# Antibody recognition of a mycobacterial TUDOR domain protein

A binding site that places exposed hydrophobic groups beside charged ones poses a chemical problem: an antibody must cover the former without stranding the latter away from water. Such a site was examined on the hypervirulence associated protein TUDOR domain-containing protein of Mycobacteriaceae. All structures and binding effects reported here were computed, not measured.

Target: MSWQTGDFVTASREIDEMDVQTVPEGAVGTVAETTVFGKPKVVCFTVPTVWGPKRACVHVHRGDVELAG

Starting antibody Fv: VH: QVQLPESGPRLVKPSETLSLTCSVSGESINSRSYGWTWIRQHPGKGLEWIGNINHSGLTDYSPSLKTRLTISIDTSKNQFYLRLNSATAADTAVYYCARLKSIPLSPYLYRNVMDVWGQGTTVTVSS VL: DIVMTQSPLSLPVTPGEPASISCRSSQSLLDSGGNTYLDWYLQKPGQSPQLLIYLVSNRFSGVPDRFSGSGSGTYFTLKISRVEAEDVGVYYCMQNVQDTATFGQGTKVEIK

The predicted pose of the binder on its target:
């Protein structure tokens, strides 16, 4: 199975990247960058806050995301 | 015509919980267009943001207060609340509540600003 | 957290003259969508704070055009083209680029 830039994904678990926002499980995002083998490398999520929605682009690893549909 | 009076005990003993109410009038607190925030100002000092809440119960908390802080909302009473556990003298301040109004940036992006403020209530934490 | 540093902390002014207040952030206030989240508030003596400028340079409703904001990245300026007596008070910059907010220390503007 092969992922592409622009694919919609959900966070399968909480993703916490140092000095970047924590992304909660179930957050929806799009694949921004893939590895040469078609795996997700960078995903940009929209995370709600009371100040307003924020875009959090984080490096992802195996099991962090799954296709949203 | 929107007003945001703060209320609660003016004196709190150390180690007790500081509890305040913001009563919103002239506007529904259940509105998707607005958020709600607490700010404080220590004697002779500047403004410090405490935290936000919206109609759905989503919160944002100041990292320095997060472990002691609970903000809650009661849409049936048109009120939102501040609880700060384990009060110390460092919590002595004027406490403000304020309304967050959405500024649209694009069809799906916005940022809230504090457009209406309460008059403030002084809370002293002392023996 | 993003630290906001204002200068000067005290600004005595003569009515009719210009005034300028700077605000520096420890990190960029620009998000990936091209928006910069820097607001200015004024607290007049004995009053609650009030919004003056949002998103760097936009005057809030009812704010006179003698107030203007500018800047980008980590350095921002509030200018008053001709100070009036009603402009005295403490001016604060604030950022909310992420899920938290921080204020500068404040700049007290007073008539000398």

The prefixes H: and L: mark the heavy and light chains, each numbered sequentially; unprefixed residues belong to the target. In the starting model, both chains surrounded the loop bearing Val50 and Trp51, near Lys54 and Arg55. Each trial was built on, and compared with, the current lead, initially this Fv.

## Trial 1

Swapping in H:Gly35Ser + H:Leu109Tyr + L:Asn96Thr was predicted to leave a much weaker binder. The heavy-chain residues had only grazed Val50 and Pro53, whereas L:Asn96 in CDR-L3 had packed against Trp51. Branching beside that indole may have been disruptive, but no reliable pose emerged.

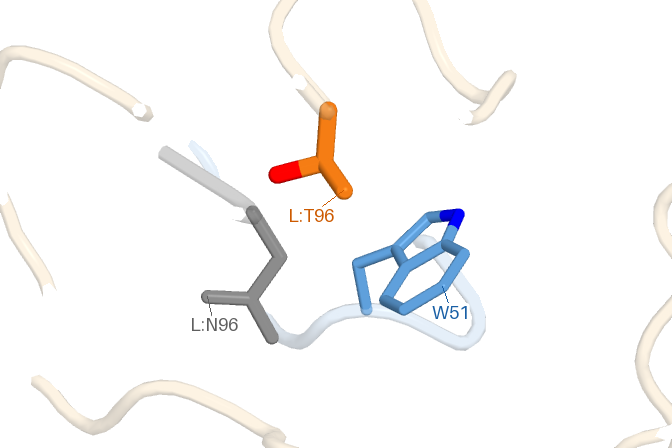
L:Asn96Thr beside Trp51, with the old side chain gray, the new one orange and the target blue. These views use one predicted model apiece and draw its polar contacts as dashes; the description keeps to bonds found in a majority of the models.

## Trial 2

With H:Asp60Phe, predicted binding came out far weaker. This CDR-H2 aspartate had contacted Thr49 and hydrogen-bonded to the Val50 backbone. Phenylalanine adds bulk and cannot form that bond, although the variant's placement was too uncertain to establish a cause.

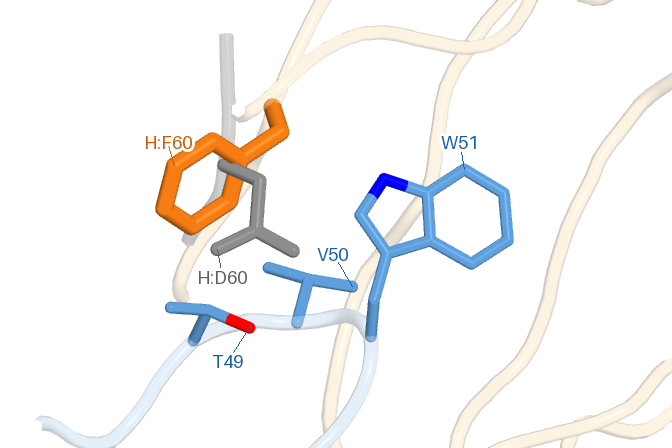
H:Asp60Phe with Thr49, Val50 and Trp51.

## Trial 3

Modelling suggested that H:Leu58Glu + H:Tyr108Lys + L:Ser32Tyr hindered recognition. H:Leu58 had covered Pro48, Thr49 and Val50, while glutamate merely brushed Val50. Position H:108 made no stable contact either way. L:Tyr32 gained packing along Arg55, Ala56 and Cys57, so the lost hydrophobic cover seemed the likelier liability.

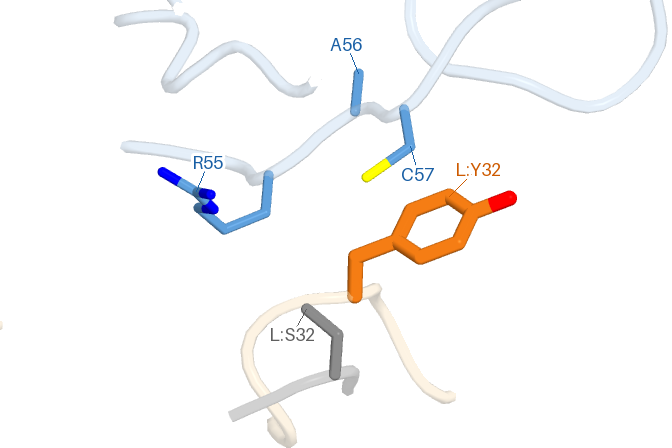
L:Ser32Tyr with Arg55, Ala56 and Cys57.

## Trial 4

Here H:Leu109Phe + L:Ala101Met sharply lowered predicted binding. H:Leu109 had been peripheral, but L:Ala101 lay against Trp51, where methionine may not have fitted. The new contacts could not be modelled reliably.

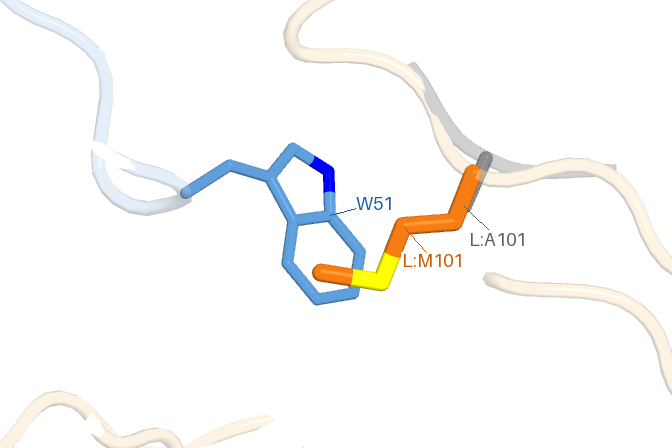
L:Ala101Met near Trp51, with the variant overlaid on the earlier pose.

## Trial 5

The H:Asp60Val + H:Tyr110Ile + H:Asn112Met variant was expected to bind less strongly. It removed side chains that had hydrogen-bonded to the Val50 backbone (H:Asp60, H:Asn112) and a ring covering Gly52 and Pro53. Without a dependable pose, these losses could not be weighed.

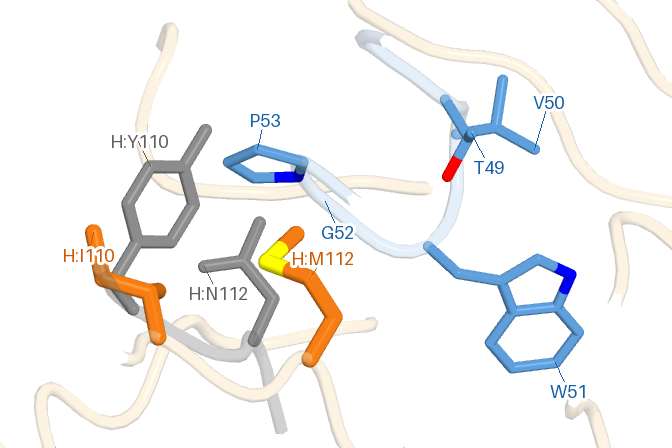
H:Asn112Met and H:Tyr110Ile with Thr49 through Pro53.

## Trial 6

The L:Asp99Asn + L:Ala101Leu variant's predicted engagement faded markedly. L:Asp99 had hydrogen-bonded to Gln21, and L:Ala101 had flanked Trp51. No pose was trustworthy, but this second setback with a larger L:101 suggested limited room there.

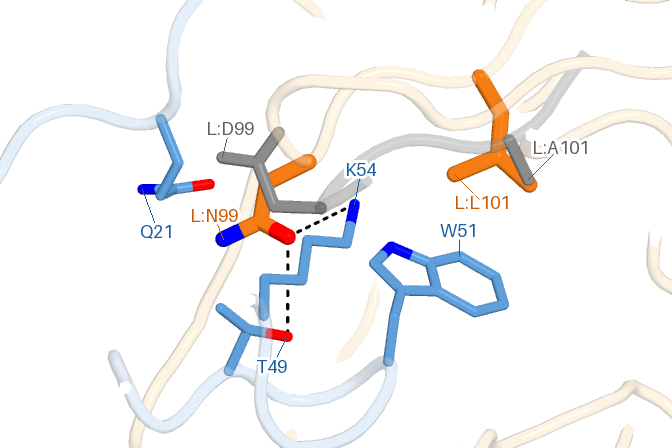
L:Asp99Asn and L:Ala101Leu with Gln21, Thr49, Trp51 and Lys54.

## Trial 7

Introducing L:Ser32Tyr + L:Asn96Asp gave a stronger predicted binder, which became the current lead. In CDR-L1, tyrosine packed against Arg55 and Cys57, where serine had scarcely reached Arg55. L:Asp96 kept the Trp51 contact and added a salt bridge and a backbone hydrogen bond to Lys54. Both plausibly helped, extending the interface and complementing its positive charge.

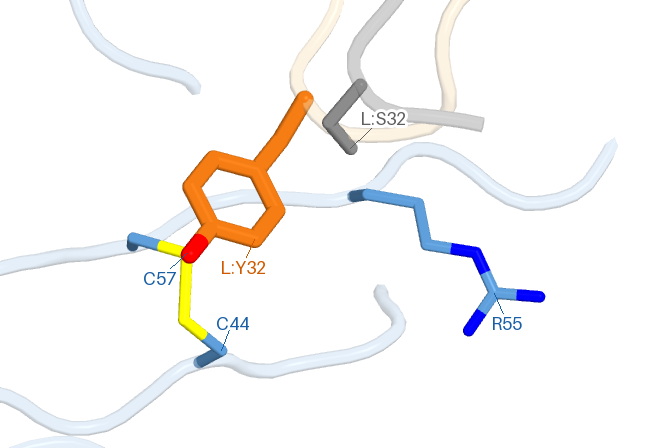
L:Ser32Tyr with Cys44, Arg55 and Cys57.

## Trial 8

With H:Ile53Phe + L:Tyr37Thr, computed binding fell far below that of the current lead. Both positions remained marginal, although L:37 lost its light contact with Pro53. H:Arg111 now approached Lys54, suggesting charge repulsion, but the contacts hardly explained so large a decline.

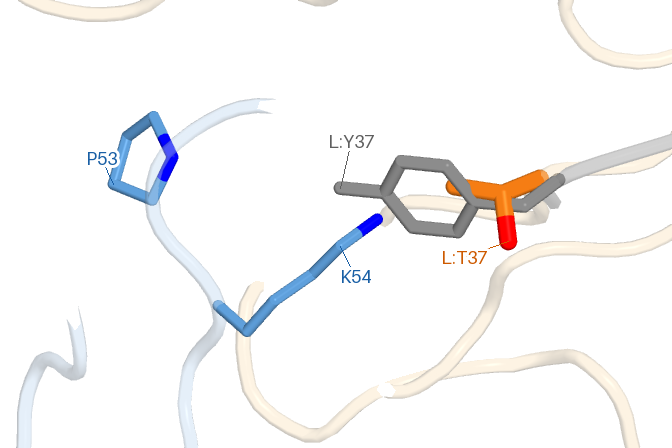
L:Tyr37Thr with Pro53 and Lys54.

## Trial 9

The model indicated that H:Asn52Thr impaired recognition. Asparagine had packed on Val50 and Trp51; threonine reached only Val50, and neighbouring CDR-H2 contacts loosened. Gains elsewhere, including hydrogen bonds from CDR-L1 to the Arg55 backbone, apparently did not compensate.

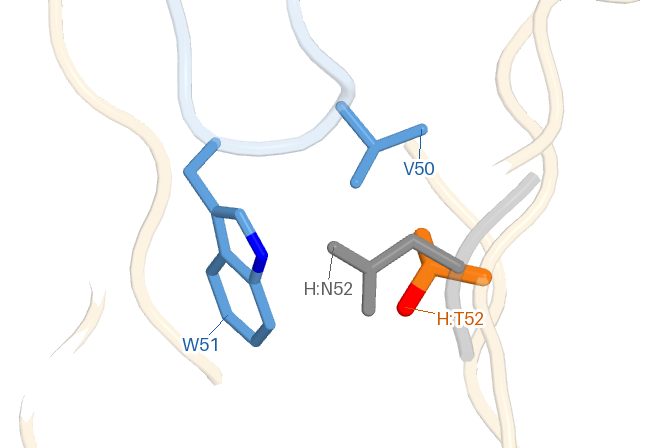
H:Asn52Thr with Val50 and Trp51.

## Trial 10

Here H:Asn52Trp + H:Asn54Val + L:Met94Val greatly reduced predicted binding. All three original residues had lined the Val50–Trp51 loop. Tryptophan may have crowded it while the shorter L:Val94 withdrew support, but the complex could not be placed confidently.

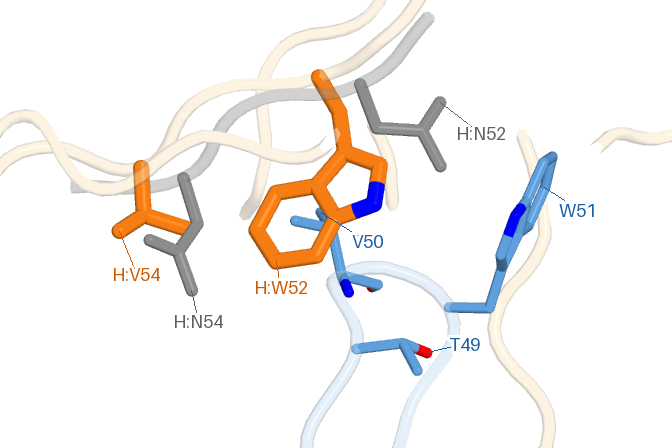
H:Asn52Trp and H:Asn54Val near Thr49, Val50 and Trp51, overlaid on the earlier pose.

## Trial 11

The H:Tyr110Leu variant was expected to bind about as strongly, and was not adopted. Leucine only skimmed Gly52 and Pro53, which tyrosine had covered, suggesting that this packing contributed little.

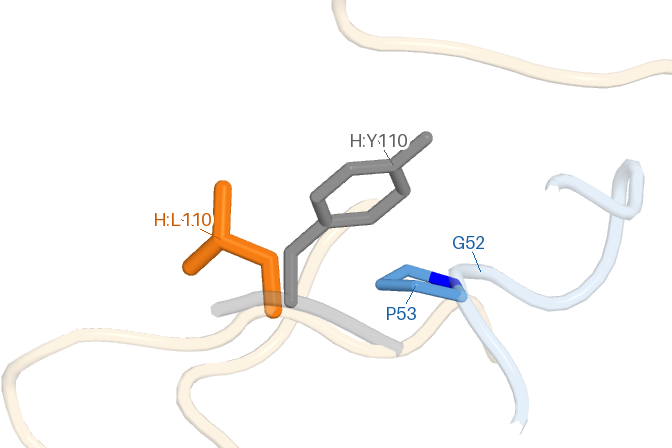
H:Tyr110Leu with Gly52 and Pro53.

## Trial 12

The H:Asn52Thr + H:Leu109Tyr + H:Asn112Val variant's modelled engagement intensified, making it the current lead. H:Val112 gave up asparagine's hydrogen bonds to the loop but still packed on Trp51, now joined by H:Met114. H:Tyr109 lightly touched Thr46 and Arg55, and L:Asp31 bonded to the Arg55 backbone. H:Thr52 again reached only Val50; since it had been unfavourable alone, its effect probably depended on its partners. The gain came despite H:Asp60 losing its hydrogen bond and H:Arg111 nearing Lys54.

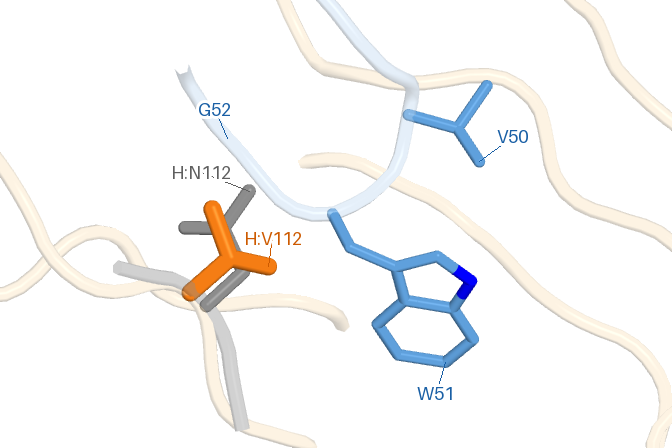
H:Asn112Val with Val50, Trp51 and Gly52.

## Trial 13

Swapping in H:Arg111Lys was predicted to give a stronger binder, and it was carried forward. The CDR-H3 arginine had sat close to Lys54, whereas lysine made no persistent target contact. Both are cationic, so the benefit probably came from moving the charge away.

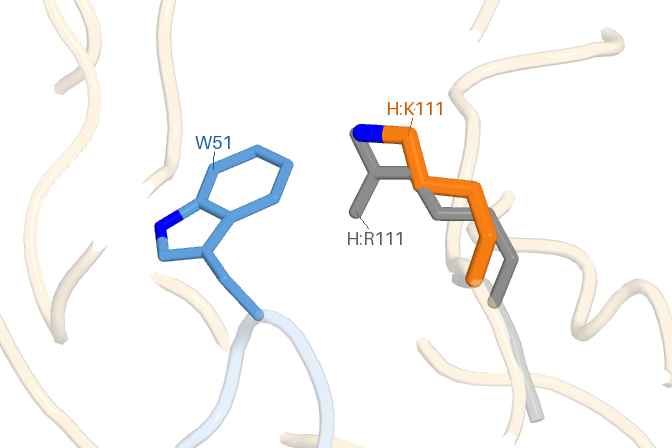
H:Arg111Lys shown with Trp51.

## Trial 14

With H:Thr59Asn + H:Tyr110Phe + L:Tyr37Leu, predicted binding came out much weaker. H:59 remained marginal, and phenylalanine preserved the Gly52 and Pro53 packing. Leucine, however, lost most of L:Tyr37's contact with Lys54, while L:Asp31 lost its bond to Arg55. Together with trial 8, this suggested a role for the L:37 ring.

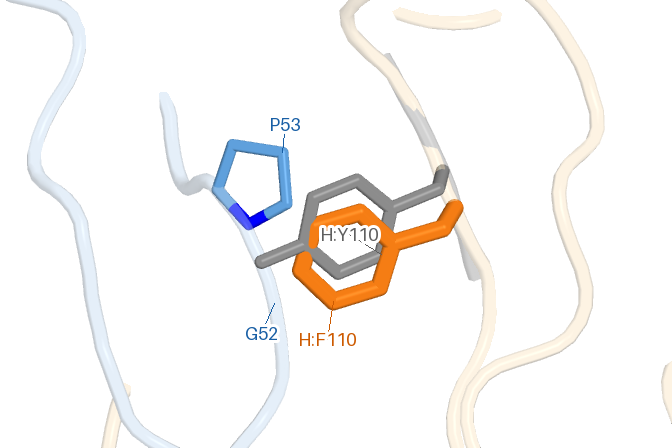
H:Tyr110Phe with Gly52 and Pro53.

## Trial 15

Modelling suggested that H:Gly35Ser + H:Ile53Trp + L:Gly33Asn enhanced recognition, and all three entered the current lead. Neither heavy-chain position contacted the target steadily, and L:Asn33 only brushed Pro53 and Arg55. The effect was probably indirect: H:Tyr109 gained packing on Lys54, and L:Asp31 on Lys54 and Arg55, although the L:Asp96 salt bridge was lost.

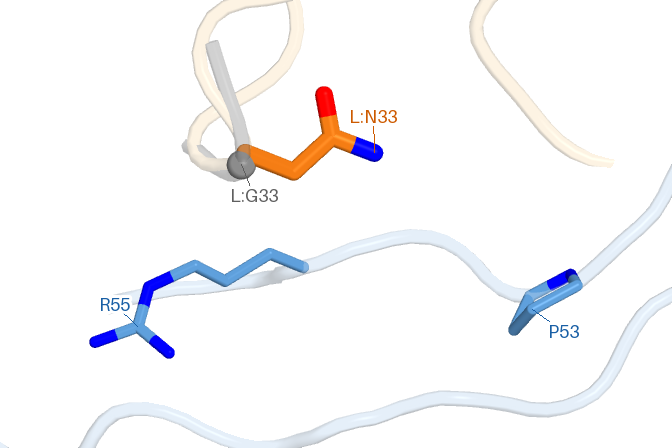
L:Gly33Asn with Pro53 and Arg55.

## Trial 16

Here H:Tyr109Thr + L:Leu29Arg + L:Gln98Gly lowered computed binding substantially. H:Tyr109 had hydrogen-bonded to Thr46 and lain along Pro53, Lys54 and Arg55; threonine barely reached Pro53. Glycine forfeited L:Gln98's hydrogen bonds to Asp19 and Lys54, while L:Arg29 only grazed Asp19 and Val20. Either shortened side chain could have been responsible.

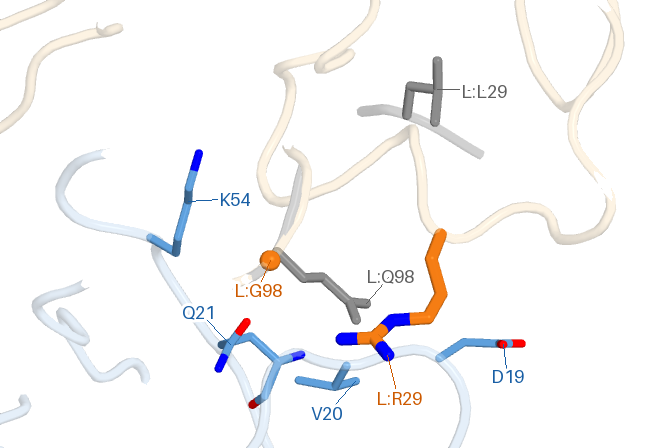
L:Gln98Gly and L:Leu29Arg with Asp19, Val20, Gln21 and Lys54.

## Trial 17

The H:Tyr108Phe + H:Tyr109Trp + L:Asp99Arg variant was expected to bind less strongly. H:108 stayed peripheral. Tryptophan retained the packing at H:109 but not the Thr46 hydrogen bond, and L:Arg99 lost aspartate's bonds to Gln21. Aromatic cover apparently could not replace these polar contacts.

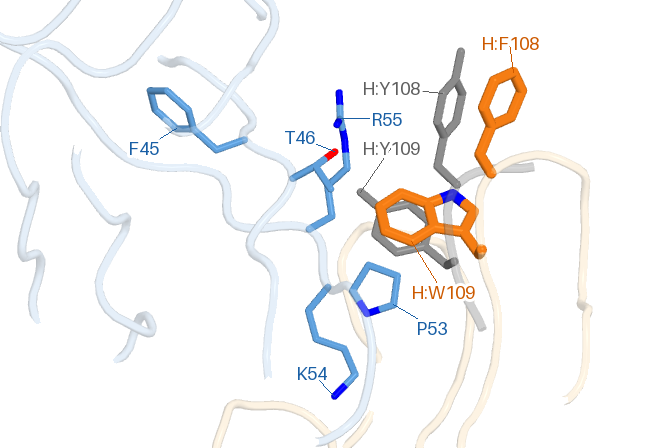
H:Tyr109Trp and H:Tyr108Phe with Phe45, Thr46, Pro53, Lys54 and Arg55.

## Trial 18

The H:Thr52Asn + H:Tyr109Gly + H:Val112Asn variant's predicted engagement faded steeply. The restored asparagines recovered their original contacts with Val50 and Trp51, but glycine abandoned nearly everything H:Tyr109 had covered. L:Asp31 also disengaged from Lys54 and Arg55, as in trial 16, suggesting that the tyrosine helped organise this region.

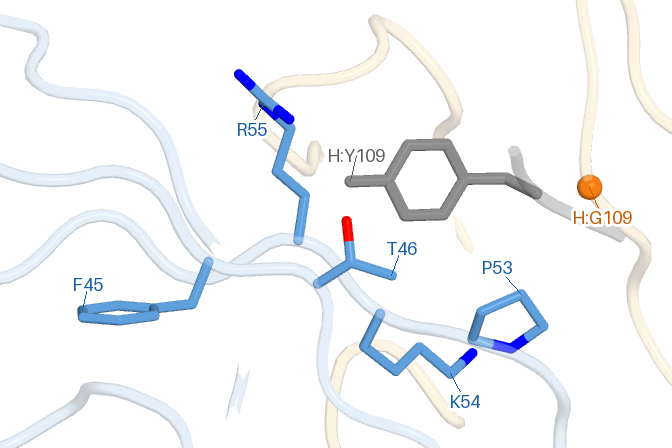
H:Tyr109Gly with Phe45, Thr46, Pro53, Lys54 and Arg55.

## Final design and preferences of the site

The best design was that of trial 15, combining the substitutions from trials 7, 12, 13 and 15. It was predicted to bind far better than the starting Fv, with a confidently modelled interface.

Final Fv: VH: QVQLPESGPRLVKPSETLSLTCSVSGESINSRSYSWTWIRQHPGKGLEWIGTWNHSGLTDYSPSLKTRLTISIDTSKNQFYLRLNSATAADTAVYYCARLKSIPLSPYYYKVVMDVWGQGTTVTVSS VL: DIVMTQSPLSLPVTPGEPASISCRSSQSLLDYNGNTYLDWYLQKPGQSPQLLIYLVSNRFSGVPDRFSGSGSGTYFTLKISRVEAEDVGVYYCMQDVQDTATFGQGTKVEIK

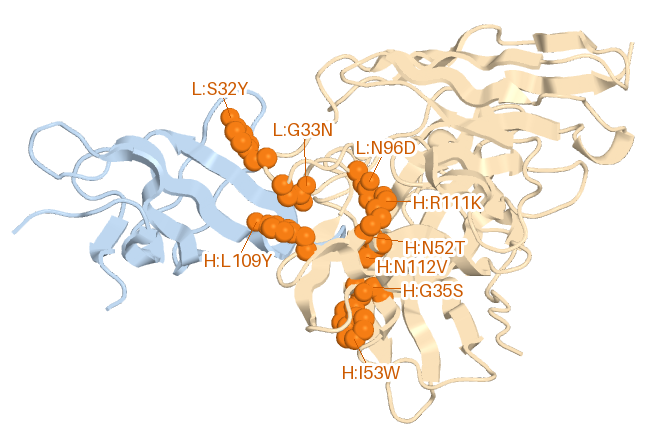
The final complex, with the target pale blue, the antibody pale orange and the substituted side chains as orange spheres.

The predictions favoured a close, largely hydrophobic enclosure for Trp51, formed by H:Trp49, H:Leu100, H:Val112, H:Met114, L:Asp96 and a small L:Ala101, with H:Leu58 covering Thr49 and Val50. Along the Pro53–Cys57 strand they favoured tyrosines at H:109, L:32 and L:37, probably because their rings lie well against long basic side chains, together with aspartates at L:31 and L:96. The Asp19–Gln21 loop was best served by the hydrogen-bonding L:Gln98 and L:Asp99, whereas H:110 tolerated leucine.

The predictions argued against arginine at H:111 near Lys54, phenylalanine at H:60, and threonine at H:52 on its own. Less certainly, because other substitutions accompanied them, they disfavoured enlarging L:101, charging H:58, and shortening H:109, L:37 or L:98.